The target is an 8-oxo-dGTP diphosphatase from Micrococcaceae, and the binder is a 124-residue nanobody, numbered sequentially along its chain rather than by an antibody scheme.

Target sequence: MQHTISKPVVVGAAILNEVVRPTYMLAARRKAPKSLAGYWEFPGGKVEPDETPTDALLREIREELGVEIEILDHIAAPSEAGWQLDNGMNMHVFTAVVRSGTPEPLIEHDRLEWAALNASELHDLEWIPADRPIIDAILAQLGDPKATA

Starting nanobody: QVQLVESGGGLVQAGDSLRLACAASGITSSIRAMGWFRQAPGKEREYIARIFIAVDEGYYADSVKGRYTISRDNAKNTAYLQMNSLKPEDTANYYCAALRRGYVNLFRLENVYWGQGTQVTVSS

Predicted starting complex, target first:
Amino acid sequence: MQHTISKPVVVGAAILNEVVRPTYMLAARRKAPKSLAGYWEFPGGKVEPDETPTDALLREIREELGVEIEILDHIAAPSEAGWQLDNGMNMHVFTAVVRSGTPEPLIEHDRLEWAALNASELHDLEWIPADRPIIDAILAQLGDPKATA
Amino acid sequence: QVQLVESGGGLVQAGDSLRLACAASGITSSIRAMGWFRQAPGKEREYIARIFIAVDEGYYADSVKGRYTISRDNAKNTAYLQMNSLKPEDTANYYCAALRRGYVNLFRLENVYWGQGTQVTVSS
Repeated sequence: MQHTISKPVVVGAAILNEVVRPTYMLAARRKAPKSLAGYWEFPGGKVEPDETPTDALLREIREELGVEIEILDHIAAPSEAGWQLDNGMNMHVFTAVVRSGTPEPLIEHDRLEWAALNASELHDLEWIPADRPIIDAILAQLGDPKATA
Repeated sequence: QVQLVESGGGLVQAGDSLRLACAASGITSSIRAMGWFRQAPGKEREYIARIFIAVDEGYYADSVKGRYTISRDNAKNTAYLQMNSLKPEDTANYYCAALRRGYVNLFRLENVYWGQGTQVTVSS
């Protein structure tokens, strides 16, 4: 009998240019596999055994972009399992800022872009389709009409 | 619509442990994250720890990493802060915070529900 285990959890970073009043978000363009090459995504990866989601995210960003990040908060998906990806896995997205270093596309990506944090500029990039609802959720949460704080 | 009540503060000696509790009531389905901040006299409020409810994971400020553990009892809608190896510089009023749904950042103060605080005093 095949053992049925939940699919691996994926983590991704919405890296912002600053904590209080972010105006830019980092997008990463994939270079592989062929089916995803040229599409933009939230950098990150799979959570490994014996690893917490935030430890996995810190590790993936260090490996892929060469920076240390500070994790801020979680971007809630409609499901508690996370944002559903095309391959059936679920992703948890966290906002973050760079703590030290300058991001470079070291492994999975061929280009990084600090995109202006608004619907027009973000959606002008060719995102992996499953990621577009996540962009909308980030913009909705950051665009709260609450006054200047 | 959400009320947070802290408990478990007190006077202890350096090296002691304390466990703080934060009980949430009201419309608790609106809470996405819970955390702890502290404020020493004459200082600004300092972030300490938070728990991401969806993944049940604690995340800590460097100043307390390794000494403090945050956890949650989902059945009681209560977050706990276990504080070990306490030092005099840990003396502060400790505040529970809960992030409202629709906000992405606990550090935008208007986006959170706050408790009234519980005093922790660590004597040398």

The site centres on the target's strand residues I69 to H74, together with H92, F94 and R99. Around them lie a helical patch that includes P53, T54 and D55, a loop carrying V19 and V20, and the helical residues Q141 and L142. All structures and binding effects described here are computed from modelled interfaces, and none is measured. Each step modifies the current lead, the best design so far, and is judged against it.

## Step 1: E57Y

In CDR2 of the starting design, E57 hydrogen-bonds to the target's T52 and T54 and packs against P53. With E57Y, the nanobody is predicted to bind worse, and the substitution is dropped. The variant has no reliable pose, but a bulky ring is probably a poor replacement for a carboxylate that accepts hydrogen bonds from threonines.

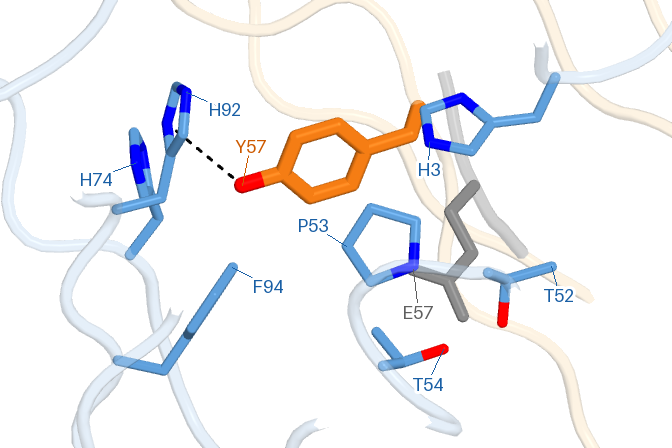
E57Y near the target's T52, P53 and T54, with the old side chain in gray, the new one in orange and target residues in blue. These views use one predicted model apiece and draw its polar contacts as dashes; some don't hold up in repeat predictions, and the text doesn't count them.

## Step 2: R108H

R108, in CDR3, only brushes the target's V20 and L142. R108H is predicted to be damaging and is not kept. No dependable binding mode emerges, and such faint original contacts do little to explain the loss.

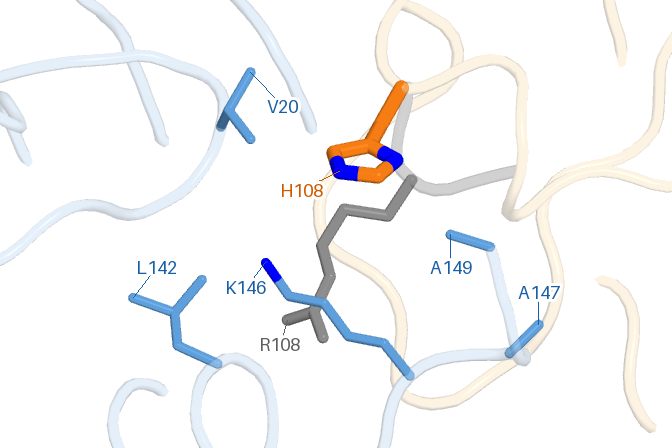
R108H near the target's V20, L142 and K146.

## Step 3: R50K

R50K alters a CDR2 arginine that hydrogen-bonds to the backbone of the target's I71 and L72 and packs on L72. The substitution is predicted to destabilize the complex, so the lead stands. The model cannot place this variant with confidence. Lysine preserves the charge but may be unable to reproduce the hydrogen-bonding geometry of the guanidinium group.

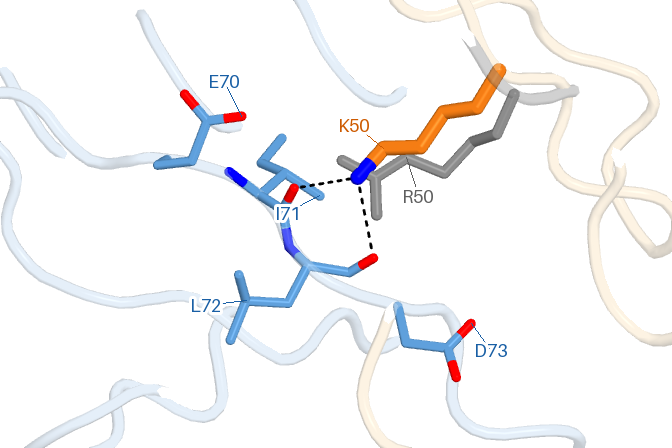
R50K beside the target's E70, I71, L72 and D73.

## Step 4: Y103L

The CDR3 residue Y103 grazes the target's Q141. Y103L is predicted to be deleterious and is set aside. Its pose is uncertain, and the marginal contact of the tyrosine offers no clear explanation.

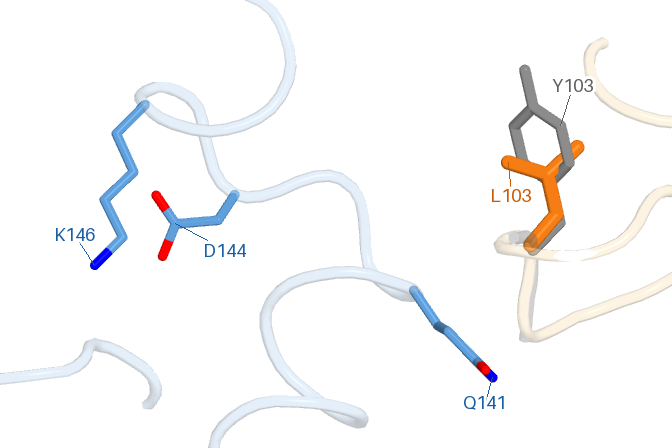
Y103L near the target's Q141, D144 and K146.

## Step 5: F52V and L106R

F52, in CDR2, packs against the target's T54, I71 to H74, and F94, while L106, in CDR3, hydrogen-bonds through its backbone to D73. Combining F52V with L106R gives a design predicted to bind worse, and neither is retained. No convincing complex is obtained. Valine is probably too small to cover the surface under the phenyl ring, although the two substitutions cannot be judged separately.

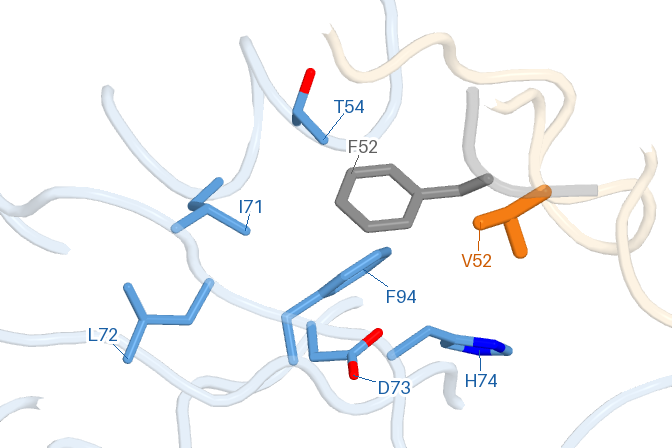
F52V beside the target's T54, I71 to H74, and F94.

## Step 6: R50N and Y103G

R50N replaces the arginine bonded to the backbone of the target's I71 and L72, and Y103G removes the ring that grazes Q141. Together they are predicted to be advantageous, and the variant becomes the current lead.

N50 makes no persistent target contact, G103 still only skims Q141, and the nanobody shifts on the site. Its V55 gains packing on the target's H74, while its F52, V55 and E57 lose packing on T54, P53 and T52, respectively. Removing bulk may let the binder settle more comfortably, but this comparison cannot credit either substitution alone.

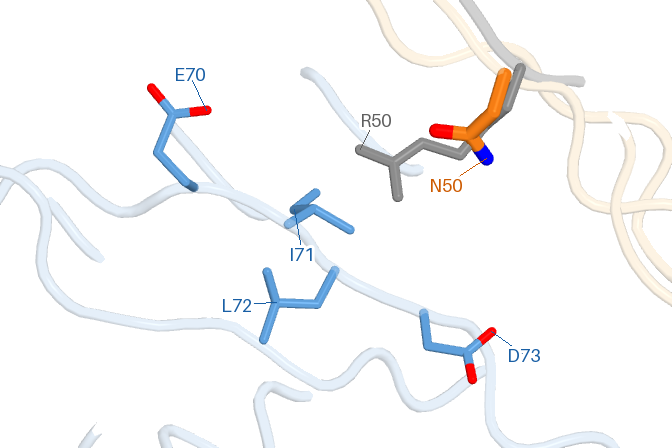
R50N beside the target's E70, I71, L72 and D73.

## Step 7: G102A

G102 lies in CDR3 and has no steady contact with the target. G102A is predicted to bind far worse and is discarded. The variant lacks a credible pose, and lost contacts cannot account for this. An effect on loop conformation is possible but unproven.

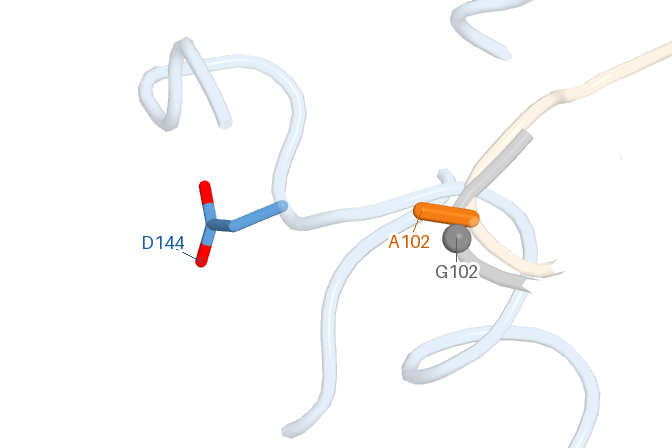
G102A near the target's D144.

## Step 8: R32L and F52R

In the current lead, R32 of CDR1 forms a salt bridge with the target's D73 and packs on Q141, while F52 covers I71 to H74 and F94. The pair R32L and F52R is predicted to be severely damaging, leaving the lead unchanged. No trustworthy pose is found. Leucine cannot form the salt bridge, and arginine would bring a charge onto a partly hydrophobic surface, so either could contribute.

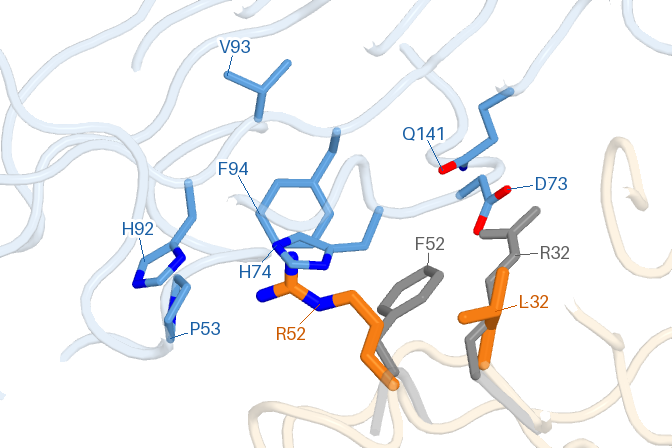
F52R and R32L, with the variant laid onto the earlier design's pose, near the target's D73, H74, F94 and Q141.

## Step 9: N105L

N105, in CDR3, hydrogen-bonds to the backbone of the target's V19 and packs on L72. N105L is predicted to destabilize the complex and is not adopted. The leucine makes only glancing contact with D73, and the pose shifts: the binder's E57 regains packing on T52, but R32 loses it on Q141. A small polar amide seems to fit this position better than a branched hydrocarbon.

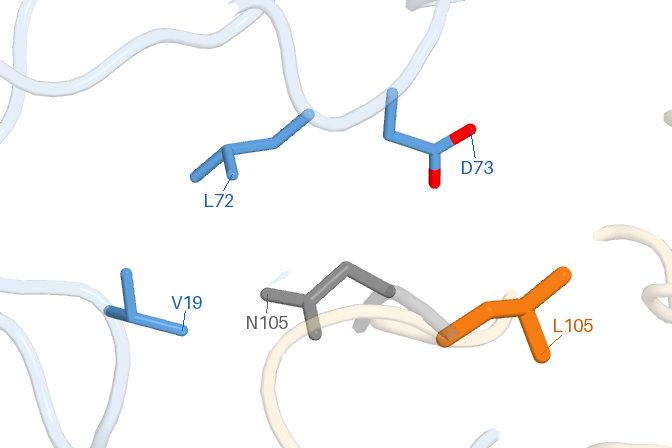
N105L near the target's V19, L72 and D73.

## Step 10: R32Q

R32Q changes only the arginine that pairs with the target's D73 and rests on Q141. The predicted effect is strongly deleterious, and R32 stays. Although the variant cannot be positioned reliably, glutamine is polar yet shorter and uncharged, which suggests that the salt bridge matters. Its loss could also explain step 8.

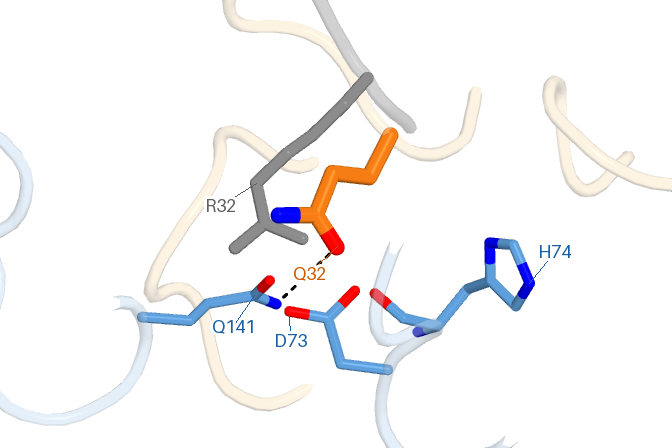
R32Q near the target's D73, H74 and Q141.

## Step 11: G58M

The backbone of G58, in CDR2, hydrogen-bonds to the target's T54. With G58M, the design is predicted to bind much worse and is abandoned. The model settles on no clear arrangement. A side chain here may disturb the local backbone geometry that presents the hydrogen bond.

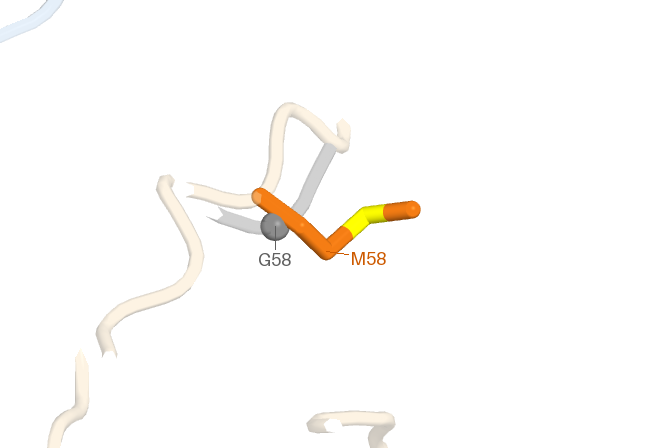
G58M, with the variant laid onto the earlier design's pose and no target residue close enough to be drawn.

## Step 12: E57D

E57D shortens the acidic side chain that hydrogen-bonds to the target's T52 and T54 and packs on P53 and T54. This substitution is predicted to be beneficial and joins the current lead.

D57 gives up the bond to T52 but keeps the packing, and it bonds to both the side chain and the backbone of T54. The binder's F52 regains contact with T54, while Y59 loses it. The shorter, less flexible aspartate probably holds its carboxylate more precisely against this helical patch, a reading consistent with the result for tyrosine in step 1.

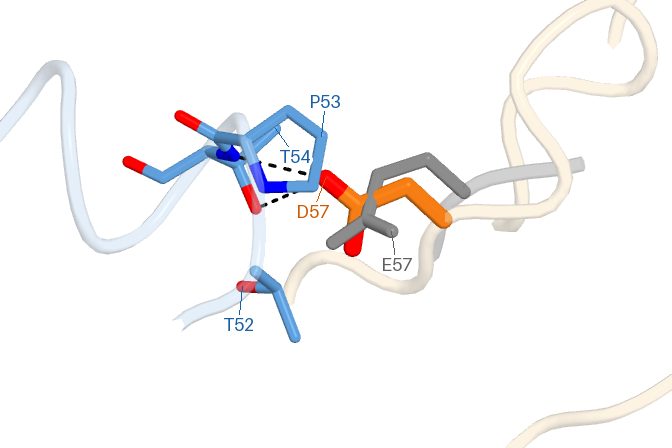
E57D beside the target's T52, P53 and T54.

## Step 13: Y59M and G102N

Y59, in CDR2, packs on the target's L58 and I71 and hydrogen-bonds to the I71 backbone. G102 now lightly touches P145 and K146. Y59M with G102N is predicted to bind worse, so neither is carried forward.

M59 packs on T54 and I71 without the hydrogen bond, N102 finds no steady partner, and the binder's V55 loses contact with H74. The missing tyrosine hydroxyl is a plausible cause, though G102N may share responsibility.

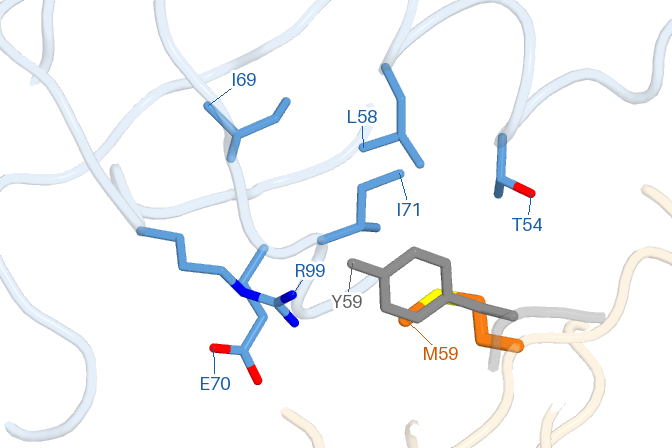
Y59M near the target's T54, L58, E70 and I71.

## Step 14: R100V and G102I

R100V and G102I both fall in CDR3, where R100 has no lasting target contact and G102 skims the target's P145 and K146. The pair is predicted to destabilize the complex greatly and is rejected. No pose is well supported, and the original contacts do not explain why. Both new residues are β-branched and might restrict the loop's shape.

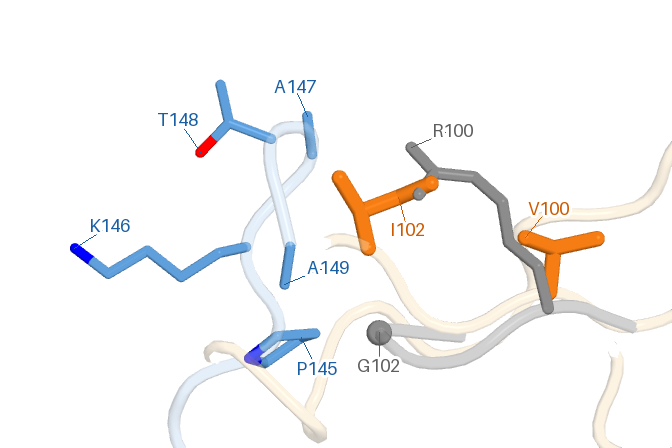
G102I and R100V, with the variant laid onto the earlier design's pose, near the target's P145 to A149.

## Step 15: R100F and G102R

R100F and G102R alter the same positions, the first without a steady partner and the second just reaching the target's P145 and K146. This combination is predicted to be neutral, and the lead is kept as it is. Neither new side chain engages the target consistently. Glycine is therefore not strictly required at 102, at least alongside F100, and size alone cannot explain the earlier losses there.

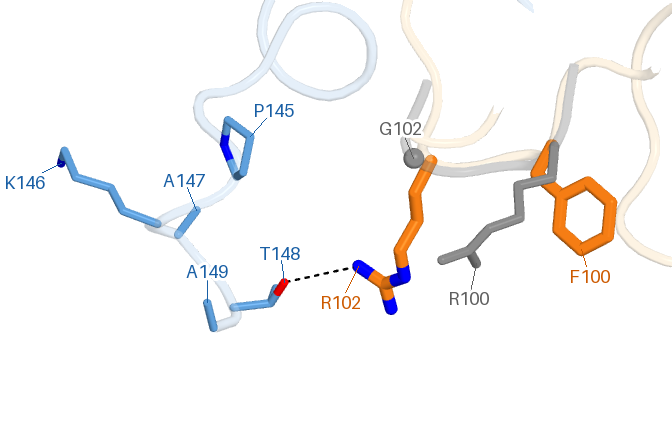
G102R and R100F near the target's P145 to A149.

## Step 16: V104R

V104, in CDR3, packs on the target's L142. V104R is predicted to stabilize the complex and enters the current lead.

R104 keeps that packing and adds a hydrogen bond to the L142 backbone. Its aliphatic stem can stand in for valine, while its charged tip probably suits the exposed carbonyl at the end of the helix. The neighbouring N105 gains packing on the target's D73 and loses its bond to V19, so that bond appears dispensable.

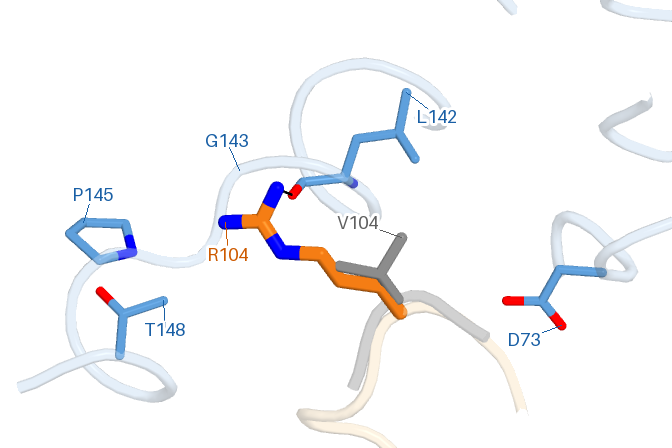
V104R near the target's D73, L142, G143 and P145.

## Step 17: N50R

N50 has no stable target contact, and N50R restores the starting arginine. The reversion is predicted to be highly damaging, so N50 remains. No confident placement is found, and the long side chain may no longer fit the shifted interface. This isolates a preference for asparagine over arginine in the present background, without establishing what Y103G contributes.

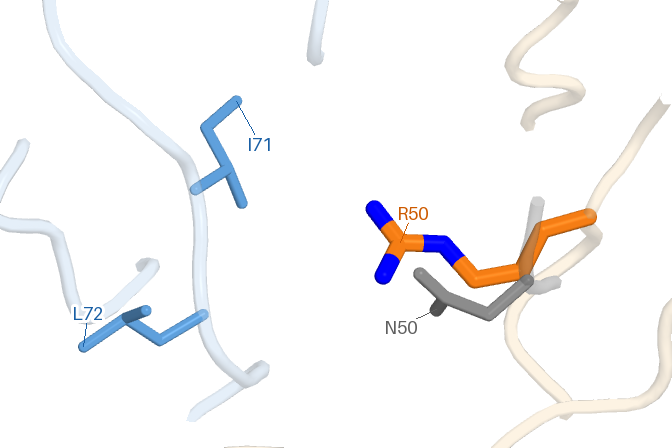
N50R beside the target's I71 and L72.

## The resulting design

The best design is the lead from step 16, carrying R50N, E57D, Y103G and V104R. It is predicted to bind far better than the starting nanobody, with moderate confidence in the modelled interface.

Final sequence: QVQLVESGGGLVQAGDSLRLACAASGITSSIRAMGWFRQAPGKEREYIANIFIAVDDGYYADSVKGRYTISRDNAKNTAYLQMNSLKPEDTANYYCAALRRGGRNLFRLENVYWGQGTQVTVSS

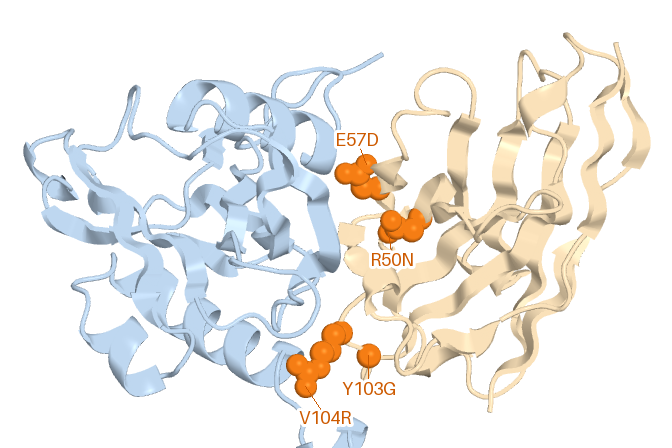
The whole final complex, with the target in pale blue, the binder in pale orange and side chains that differ from the start as orange spheres.

## What the target asks of a binder

Along the target's central strand, the predictions favor an arginine at binder position 32 to pair with D73, and a small polar residue at 105 against L72 and D73. They also support keeping the aromatic F52 over I71 to H74 and F94, and Y59 bonded to the I71 backbone, although both were changed only in pairs. At the T54 patch they favor a short acid at 57 followed by glycine, and at L142 an arginine at 104 that both packs and hydrogen-bonds.

R108, which packs on the target's V19 and V20 in the final model, is preferred to histidine. The binder's V55 and F107 add packing, and its framework D62 and K65 form salt bridges with the target's R99 and D55, but these positions remain untested.

The predictions argue against removing the charge at 32, adding bulk at 57 or 58, placing leucine at 105, or using a long basic residue at 50, where asparagine is favored alongside G103. Position 102 also calls for caution, since even alanine is predicted to be very costly there despite little contact with the target.